Designing a nanobody against CutA

This site on the cation tolerance protein CutA, from a Parcubacteria group bacterium, poses a problem of mixed chemistry. Acidic and basic side chains lie close together, among tyrosine rings and exposed backbone carbonyls. A binder has to pair with these polar groups well enough to repay the cost of displacing their water, while also fitting the nonpolar surfaces between them.

Target sequence: MVLIYTTCRDTKEAVNLGTMILKERLASCVNLWPIQTIYHGKNEGELKNELEAVLMIKTMETKIADIEELISKHHSYAIPYIGAIDIRRFNRSYREWMTTVIKQ

Starting nanobody: QVQLVESGGGLVQPGGSLRLSCAASGFAVSELRINWYRQVPGQGLEWVTSIQVDGKTYYADSVKGRFTVSRDNPKSTVSLQMNSLKPEDTGVYYCMAVTIEYKSDPHWGQGTQVTVSS

Predicted structure:
Amino acid sequence: MVLIYTTCRDTKEAVNLGTMILKERLASCVNLWPIQTIYHGKNEGELKNELEAVLMIKTMETKIADIEELISKHHSYAIPYIGAIDIRRFNRSYREWMTTVIKQ
Amino acid sequence: QVQLVESGGGLVQPGGSLRLSCAASGFAVSELRINWYRQVPGQGLEWVTSIQVDGKTYYADSVKGRFTVSRDNPKSTVSLQMNSLKPEDTGVYYCMAVTIEYKSDPHWGQGTQVTVSS
């Protein structure tokens, strides 16, 4: 059981990517929320501060590669951040539901 | 700033071939993701193909097997080889670039006309 974490340009992109993932039956559910991001700008010593959105994807380990491929193909960034976070366990009833929604 | 100039459009008969070029300046072409789009008469922009920073390529179903995108780092260009052209491929073809800079905005070329007609 994994959570896949990626950041998007805005909530519109997060909704678009999340919807594609669910339509492909690659995940059971996605969560998304706006964030503020601080990152290194182009110039030495420059720090930029901008709004983004998180897309968090509830899925199975076996779907990581397919989701990474889908995000890489459709993401607005040239090099998107995509991380998989291992979940020690989900409660059994939720895990069982996930297996009914995610394609094999 | 990334600047893109498309070239190689023209009039061609059905079944013919064209090679479009997207010349990039202001950024290393090896550090760009390049997408090709086309504006078909009476329709919105249609995504055609992408070449990623790592060299992976993706194609729309309507062009798979007929179109090939490639990158020439020494010439700072991305090329779109279009074979077995059909009248429905007619449109204005645009290249679009996203740089590896974080949260880079899209950069668009001016477009090149492709007309497939007898």
């Amino acid at each position: 059981m994994v959570l896949i974490y990626t950041t998007c340009r805005d909530t519109k992109e997060a909704v678009n990517l999340g919807t594609m993932i669910l339509k492909e039956r690659l995940a059971s559910c996605v969560n998304l929320w706006p964030i503020q991001t601080i990152y290194h700008g182009k110039n030495e010593g420059e720090l930029k501060n901008e709004l983004e959105a998180v897309l968090m994807i509830k899925t199975m380990e076996t779907k990581i590669a397919d989701i990474e491929e889908l995000i890489s193909k459709h993401h607005s960034y040239a090099i998107p951040y995509i991380g998989a976070i291992d979940i020690r366990r989900f409660n059994r009833s939720y895990r069982e539901w996930m297996t009914t929604v995610i394609k094999q | 700033q990334v600047q893109l100039v498309e070239s190689g459009g023209g009039l061609v008969q059905p079944g013919g071939s064209l090679r479009l070029s997207c010349a990039a300046s202001g950024f290393a072409v090896s550090e760009l993701r390049i997408n090709w789009y086309r504006q078909v008469p009476g329709q919105g922009l249609e995504w055609v193909t992408s070449i990623q920073v790592d060299g992976k390529t993706y194609y729309a179903d309507s062009v798979k097997g007929r179109f090939t995108v490639s990158r020439d780092n020494p010439k700072s260009t991305v090329s779109l080889q279009m074979n077995s052209l059909k009248p429905e491929d007619t449109g204005v073809y645009y290249c679009m670039a996203v740089t590896i800079e974080y949260k880079s905005d899209p950069h668009w070329g001016q477009g090149t006309q492709v007309t497939v007609s007898s």

Every structure and outcome here is a prediction, and none rests on a binding experiment. Residues are numbered sequentially along each chain, without an antibody numbering scheme. Those of the target are always marked "target" or "CutA"; all others belong to the nanobody.

In the starting model, CDR3 lies across target strands and loops, CDR2 meets a target helix, and Arg33 of CDR1 binds the backbone just beyond that helix. Each mutant is built from, and compared with, the best design so far, called the incumbent.

1. The pair p.Lys103Tyr and p.Ser104Glu, in CDR3, is predicted to diminish binding greatly. Lys103 forms a salt bridge with target Glu50, and the Ser104 backbone hydrogen-bonds to target Arg9. The mutant cannot be placed reliably, so its contacts are unknown, but trading a positive charge for a negative one near an acidic patch is a plausible cause.

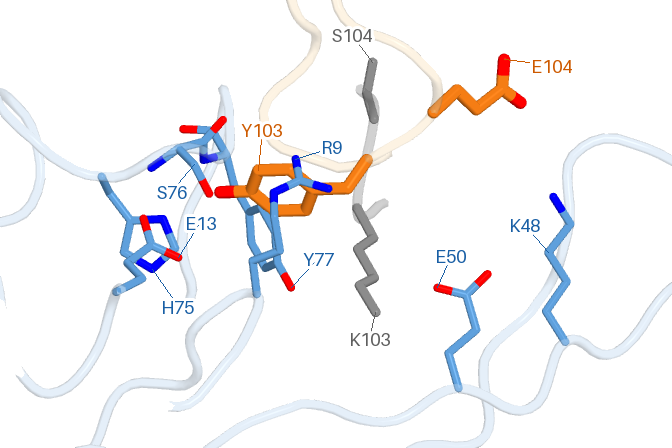
Changes p.Lys103Tyr and p.Ser104Glu laid onto the earlier pose near target Arg9, Glu50 and Tyr77, with old side chains gray, new ones orange and target residues blue. These views use one predicted model apiece and draw its polar contacts as dashes; the description keeps to bonds found in a majority of the models.

2. With p.Val53Leu, p.Thr99Tyr, p.Tyr102Leu and p.Lys103Phe, the nanobody is a far poorer predicted binder. Val53 and Thr99 only graze target Ala78, whereas Tyr102 nestles against target Tyr39 and Tyr77 and hydrogen-bonds to target Glu52. No dependable complex emerges, perhaps because neither leucine nor phenylalanine offers the target's glutamates a polar partner.

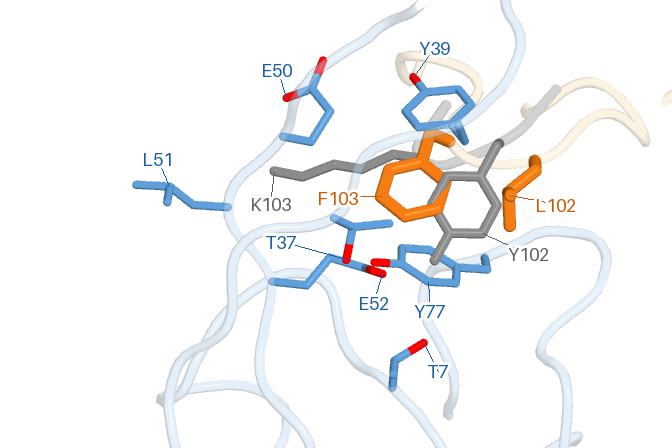
Changes p.Lys103Phe and p.Tyr102Leu beside target Tyr39, Glu50, Glu52 and Tyr77.

3. Combining p.Tyr58Asn, p.Glu101Gln, p.Lys103Ser and p.Ser104Asn is predicted to diminish binding sharply. The mutant gives up a ring that covers target Glu69 and Lys73, along with the charges that pair Glu101 with target Lys42 and Lys103 with target Glu50. Its placement is uncertain, and neutral polar groups may be weak substitutes.

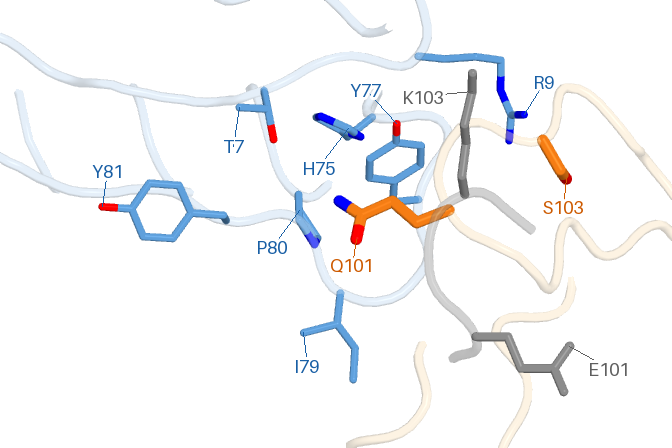
Changes p.Glu101Gln and p.Lys103Ser laid onto the earlier pose, with target Arg9, Tyr77 and Ile79.

4. The set p.Arg33Lys, p.Val98Thr, p.Ser104Arg and p.Asp105Asn makes a much poorer predicted binder. In the incumbent, Arg33 binds the backbone of target His75, Ser76 and Tyr77, Val98 rests against target Tyr77 and Ala78, and Asp105 pairs with target Arg9. Removing that acid while adding an arginine next door could repel target Arg9, though no trustworthy model confirms it.

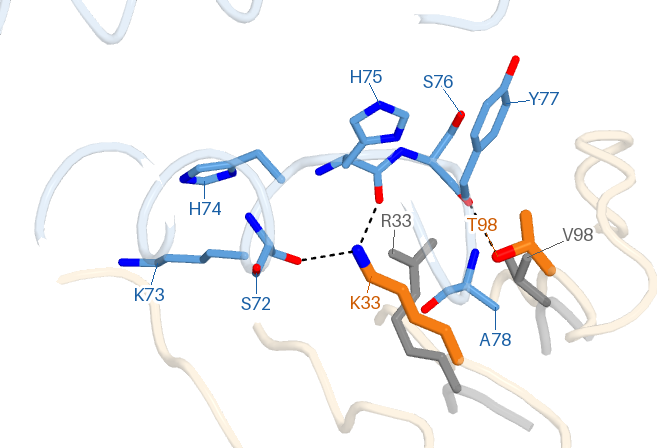
Changes p.Arg33Lys and p.Val98Thr near target His75, Ser76, Tyr77 and Ala78.

5. Together, p.Arg33Lys, p.Ile34Val, p.Lys56Thr and p.Lys103Pro are predicted to diminish binding severely. Ile34 has no steady contact with CutA, and Lys56 only brushes target Glu69. With the binding mode unresolved, proline is the natural suspect, since it removes the charge facing target Glu50 and constrains the loop.

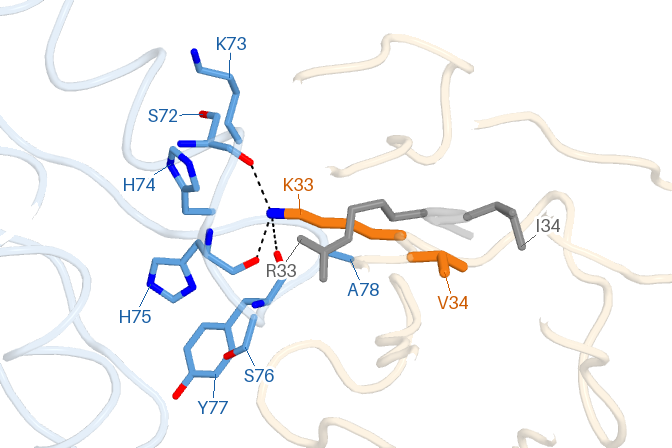
Changes p.Arg33Lys and p.Ile34Val by the target segment from Ser72 to Ala78.

6. A mutant carrying p.Arg33Glu, p.Lys56Asn, p.Glu101Thr and p.Lys103Phe is a far poorer predicted binder. It too has no reliable position on CutA. Glutamate at 33 cannot donate hydrogen bonds to backbone carbonyls as arginine does, and the charges facing target Lys42 and Glu50 are gone, so several causes are possible.

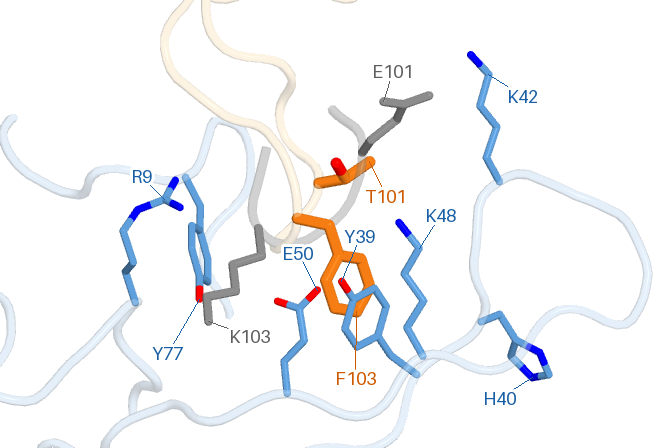
Changes p.Lys103Phe and p.Glu101Thr laid onto the earlier pose near target Tyr39, Lys42 and Glu50.

7. The combination of p.Arg33Lys, p.Lys56Arg, p.Tyr58Phe and p.Lys103Arg is predicted to boost binding, and all are carried forward in a new incumbent. Arg103 bridges both target Glu50 and Glu52, lies against target Tyr39 and Tyr77, and hydrogen-bonds to the latter and to the target Arg9 backbone. Its flat, many-donor guanidinium group seems to suit this acidic, aromatic patch, despite the like charge of target Arg9.

In CDR2, Arg56 gains a salt bridge with target Glu68 and a hydrogen bond to target Ser72. Phe58 still covers target Glu69 and Lys73, without tyrosine's hydrogen bond. Lys33 binds the backbone of target Ser72 and His75 and touches target Ala78, while Val98 loses target Tyr77. The arginines look most useful, but no change is tested alone.

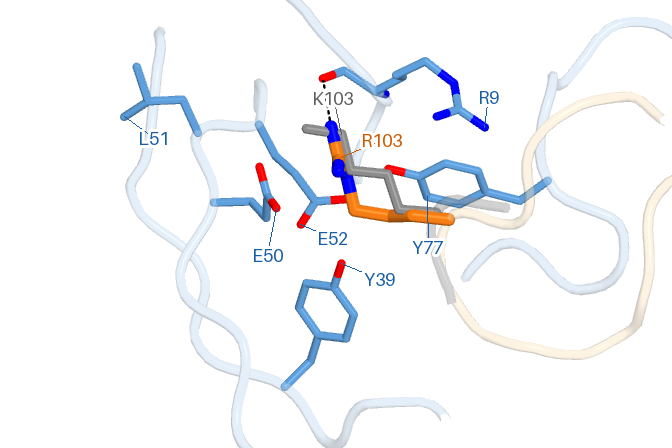
Change p.Lys103Arg among target Arg9, Tyr39, Glu50, Glu52 and Tyr77.

8. Introducing p.Arg56His, p.Phe58Ser, p.Tyr102Trp and p.Arg103Gly yields a much poorer predicted binder. Both newly gained arginines disappear, as does the ring over the target helix, while a bulkier ring takes position 102. No convincing complex forms, probably because both ends of the interface are weakened.

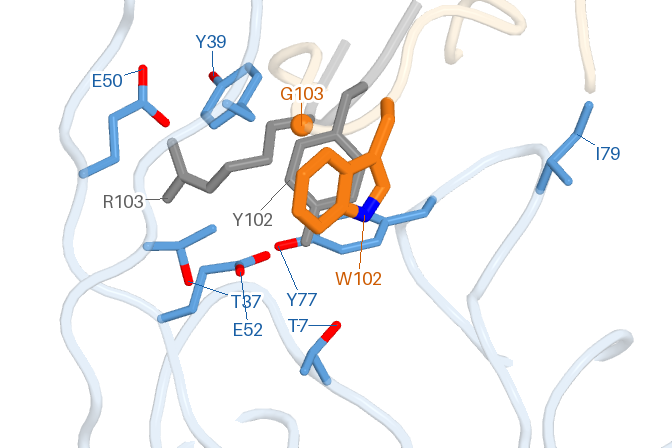
Changes p.Tyr102Trp and p.Arg103Gly near target Tyr39, Glu50, Glu52 and Tyr77.

9. The CDR3 changes p.Thr99Asn, p.Glu101Val, p.Tyr102Leu and p.Ser104Trp are predicted to diminish binding greatly. Asn99 and Val101 keep their predecessors' contacts with target Ala78 and Lys42, but Leu102 loses the steady hold that tyrosine has on target Tyr39, Glu52 and Tyr77. Trp104 leans on target Arg9 and Ser76, yet the hydrogen bonds from positions 103 and 104 to target Arg9 vanish, as does that from Lys33 to target Ser72. New packing, including Val53 against target Ile79, apparently cannot compensate.

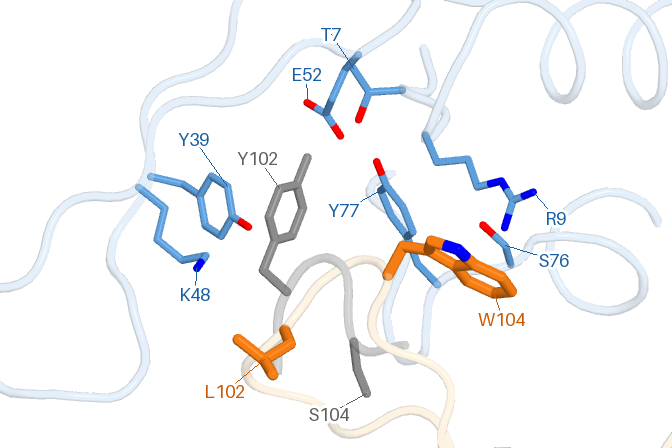
Changes p.Tyr102Leu and p.Ser104Trp with target Arg9, Tyr39, Glu52, Ser76 and Tyr77.

10. With p.Lys33Phe, p.Val98Thr, p.Glu101Asp and p.Tyr102Arg, the mutant is a far poorer predicted binder. Phenylalanine cannot replace the hydrogen bonds from Lys33 to the target backbone, and arginine may fit badly where Tyr102 meets the target's rings. Both ideas are tentative, since the modelled placement is unreliable.

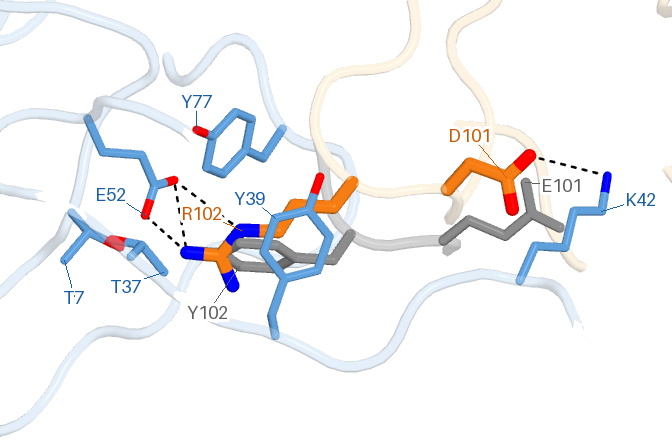
Changes p.Tyr102Arg and p.Glu101Asp beside target Tyr39, Lys42, Glu52 and Tyr77.

11. Making p.Ala28Thr, p.Arg56Lys, p.Phe58Tyr and p.Arg103Pro is predicted to diminish binding steeply. Ala28 makes no lasting contact, and positions 56 and 58 merely revert to their starting residues. That points to the loss of Arg103 from target Glu50 and Glu52, although no credible complex is available to inspect.

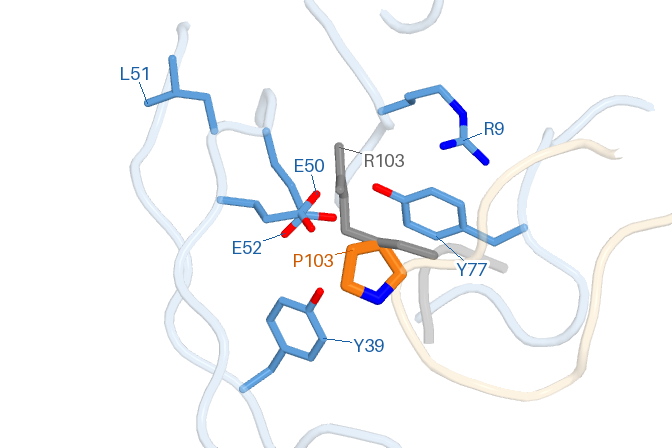
Change p.Arg103Pro near target Tyr39, Glu50, Glu52 and Tyr77.

12. The mutant with p.Ile34Val and p.Gln52Leu is a better predicted binder, and becomes the incumbent with both changes. Gln52, which hydrogen-bonded to the target Ser72 backbone in the starting design, by now only skims the helix. Leu52 sits against target Ser72, and Lys33 gains a hydrogen bond to the target Lys73 backbone. Replacing an underused amide with a snug nonpolar group may explain the gain. Val34 has no steady target contact, but could act indirectly.

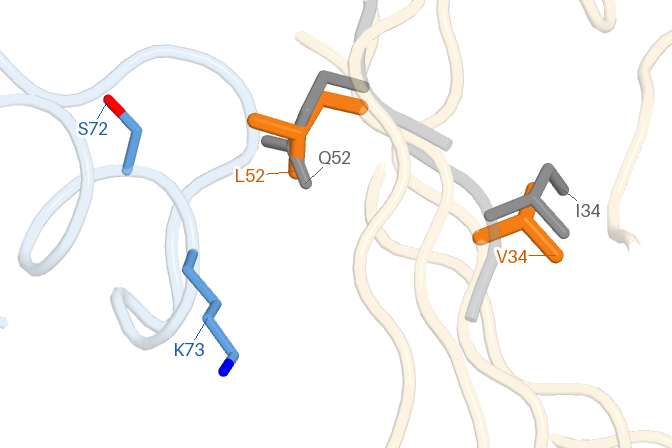
Changes p.Gln52Leu and p.Ile34Val with target Ser72 and Lys73.

13. Applying p.Leu52Gln, p.Ile100Thr, p.Glu101Asp and p.Arg103Gly is predicted to diminish binding greatly. Gly103 keeps only a backbone hydrogen bond to target Arg9, Gln52 loosens from the helix, and Lys33 lets go of target Lys73. Thr100 still meets target Ile79, and Asp101 forms a salt bridge with target Lys42. That bridge seems a poor exchange for the network around Arg103.

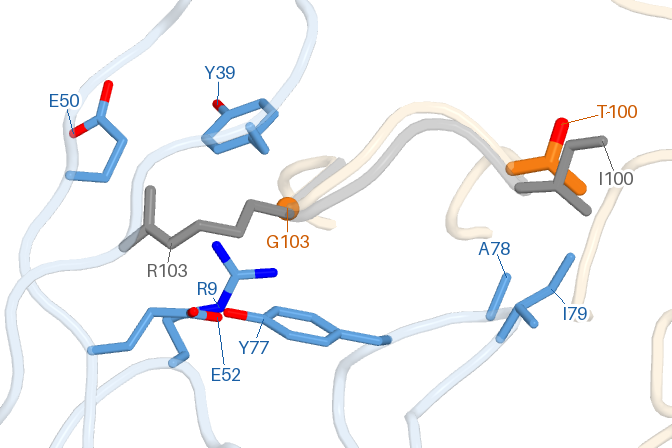
Changes p.Arg103Gly and p.Ile100Thr with target Arg9, Glu50, Glu52, Tyr77 and Ile79.

14. A much poorer predicted binder results from p.Arg56Tyr, p.Tyr102Phe, p.Arg103Val and p.Ser104Tyr. The changes remove the side-chain partners of target Glu68, Glu50 and Glu52, including the Tyr102 hydroxyl. The mutant finds no well-defined position, suggesting that nonpolar bulk cannot stand in for these polar groups.

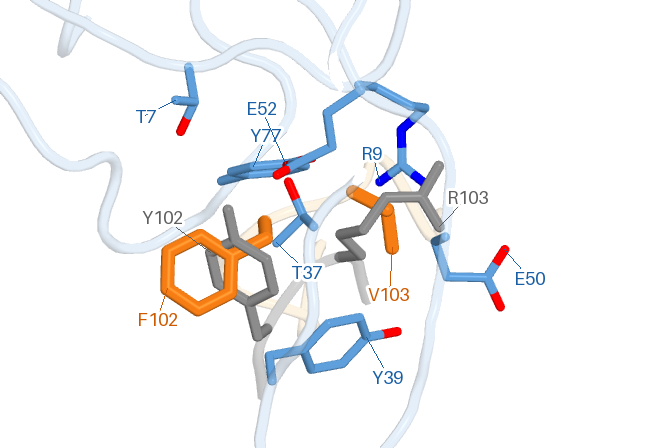
Changes p.Arg103Val and p.Tyr102Phe laid onto the earlier pose near target Tyr39, Glu50, Glu52 and Tyr77.

15. The pair p.Val53Asn and p.Asp105Asn is predicted to diminish binding sharply. Asn53 stays at the margin, grazing target Ala78 and Ile79, while Asn105 reduces the salt bridge with target Arg9 to a hydrogen bond. The lost charge may matter, but these modest shifts do not fully explain so large a drop.

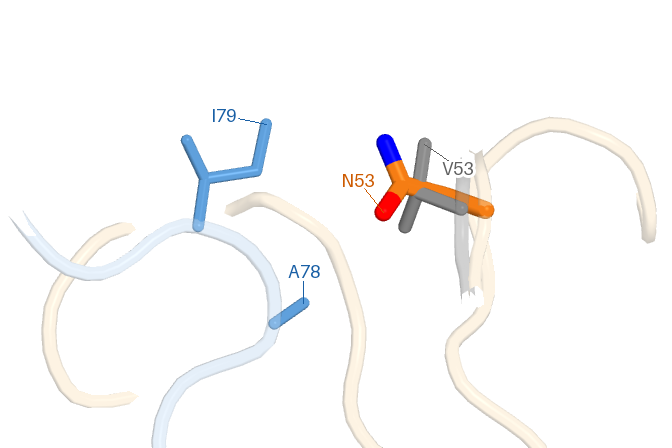
Change p.Val53Asn beside target Ala78 and Ile79.

16. Pairing p.Leu52Gln with p.Arg103Pro gives a far poorer predicted binder. Pro103 touches only target Tyr39, abandoning the salt bridges and hydrogen bonds of arginine, although the Tyr102 backbone gains a bond to that same target tyrosine. Gln52 again only skims the helix. Since earlier incumbents tolerate glutamine there, proline probably accounts for most of the loss.

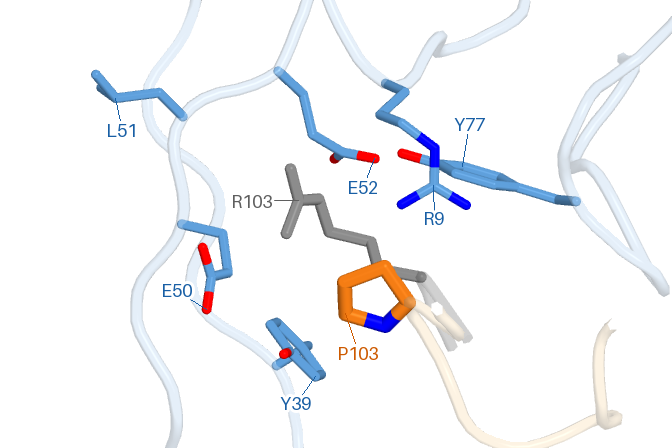
Change p.Arg103Pro with target Arg9, Tyr39, Glu50, Glu52 and Tyr77.

17. The changes p.Leu52Asp and p.Asp105Pro are predicted to diminish binding severely. Neither new residue keeps a steady contact, so both the packing against target Ser72 and the salt bridge with target Arg9 are lost. Aspartate may also be unwelcome near a helix bearing target Glu68 and Glu69.

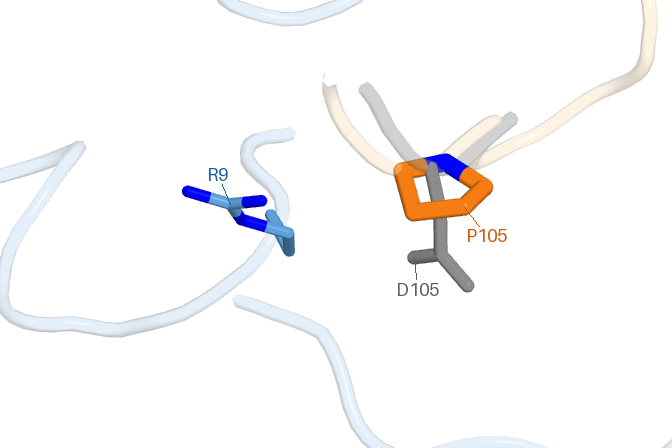
Change p.Asp105Pro near target Arg9.

18. With p.Leu52Ile and p.Ser104Ile, the nanobody is a much poorer predicted binder. Ile52 makes only glancing contact with target Ser72, while Ile104 retains the backbone hydrogen bond to target Arg9. The contacts explain little here, though side chains that branch next to the backbone might strain either loop.

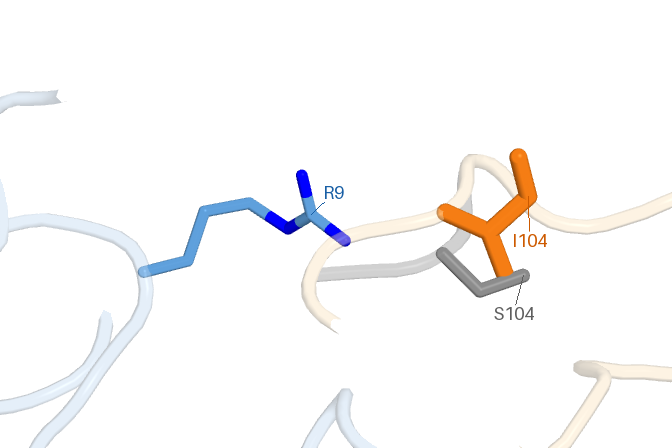
Change p.Ser104Ile next to target Arg9.

19. Combining p.Leu52Phe and p.Ile100Leu is predicted to diminish binding greatly. In the incumbent, Leu52 fits against target Ser72 and Ile100 against target Ile79. Both replacements are nonpolar, yet no reliable complex results, which suggests that shape matters at one or both positions.

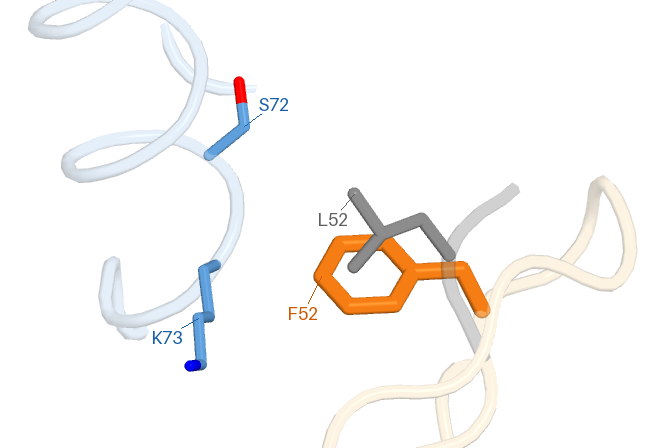
Change p.Leu52Phe by target Ser72 and Lys73.

The best design overall is mutant 12, which carries p.Arg33Lys, p.Ile34Val, p.Gln52Leu, p.Lys56Arg, p.Tyr58Phe and p.Lys103Arg. It is a far better predicted binder than the starting nanobody, and its interface is modelled with confidence.

Final nanobody: QVQLVESGGGLVQPGGSLRLSCAASGFAVSELKVNWYRQVPGQGLEWVTSILVDGRTFYADSVKGRFTVSRDNPKSTVSLQMNSLKPEDTGVYYCMAVTIEYRSDPHWGQGTQVTVSS

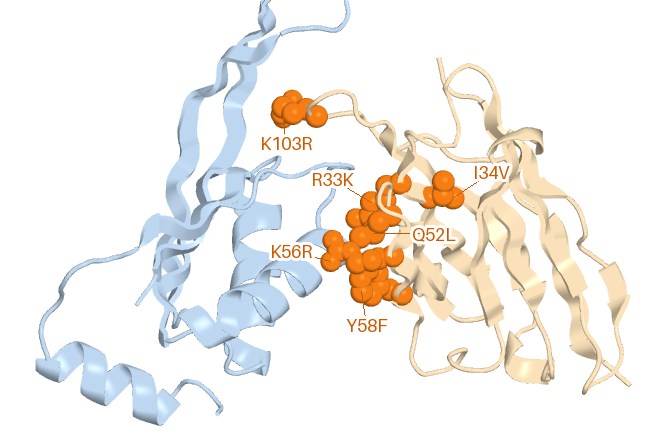
The final complex, with the target pale blue, the nanobody pale orange and the side chains that differ from the start as orange spheres.

What does CutA want from a binder? Every mutant has several changes, so the preferences at single positions are inferences. In CDR3, the predictions favor arginine at 103, reaching target Glu50 and Glu52 among the target's tyrosines, with tyrosine at 102 supplying both a ring and a hydroxyl. They favor a small serine at 104 and an acid at 105 facing target Arg9, with Val98 and Ile100 covering target Ala78 and Ile79.

Along the target helix, the predictions favor a positively charged donor at 33 for the backbone carbonyls, leucine at 52 against target Ser72, and arginine at 56 for target Glu68. An aromatic ring at 58 joins framework Trp47 over target Lys73.

They disfavor removing the positive charge at 103 or the negative charge at 105, replacing Tyr102, enlarging Ser104, and putting proline in this part of CDR3. The gains in predicted binding come with modest substitutions that keep the existing charges and improve their reach or the neighboring fit.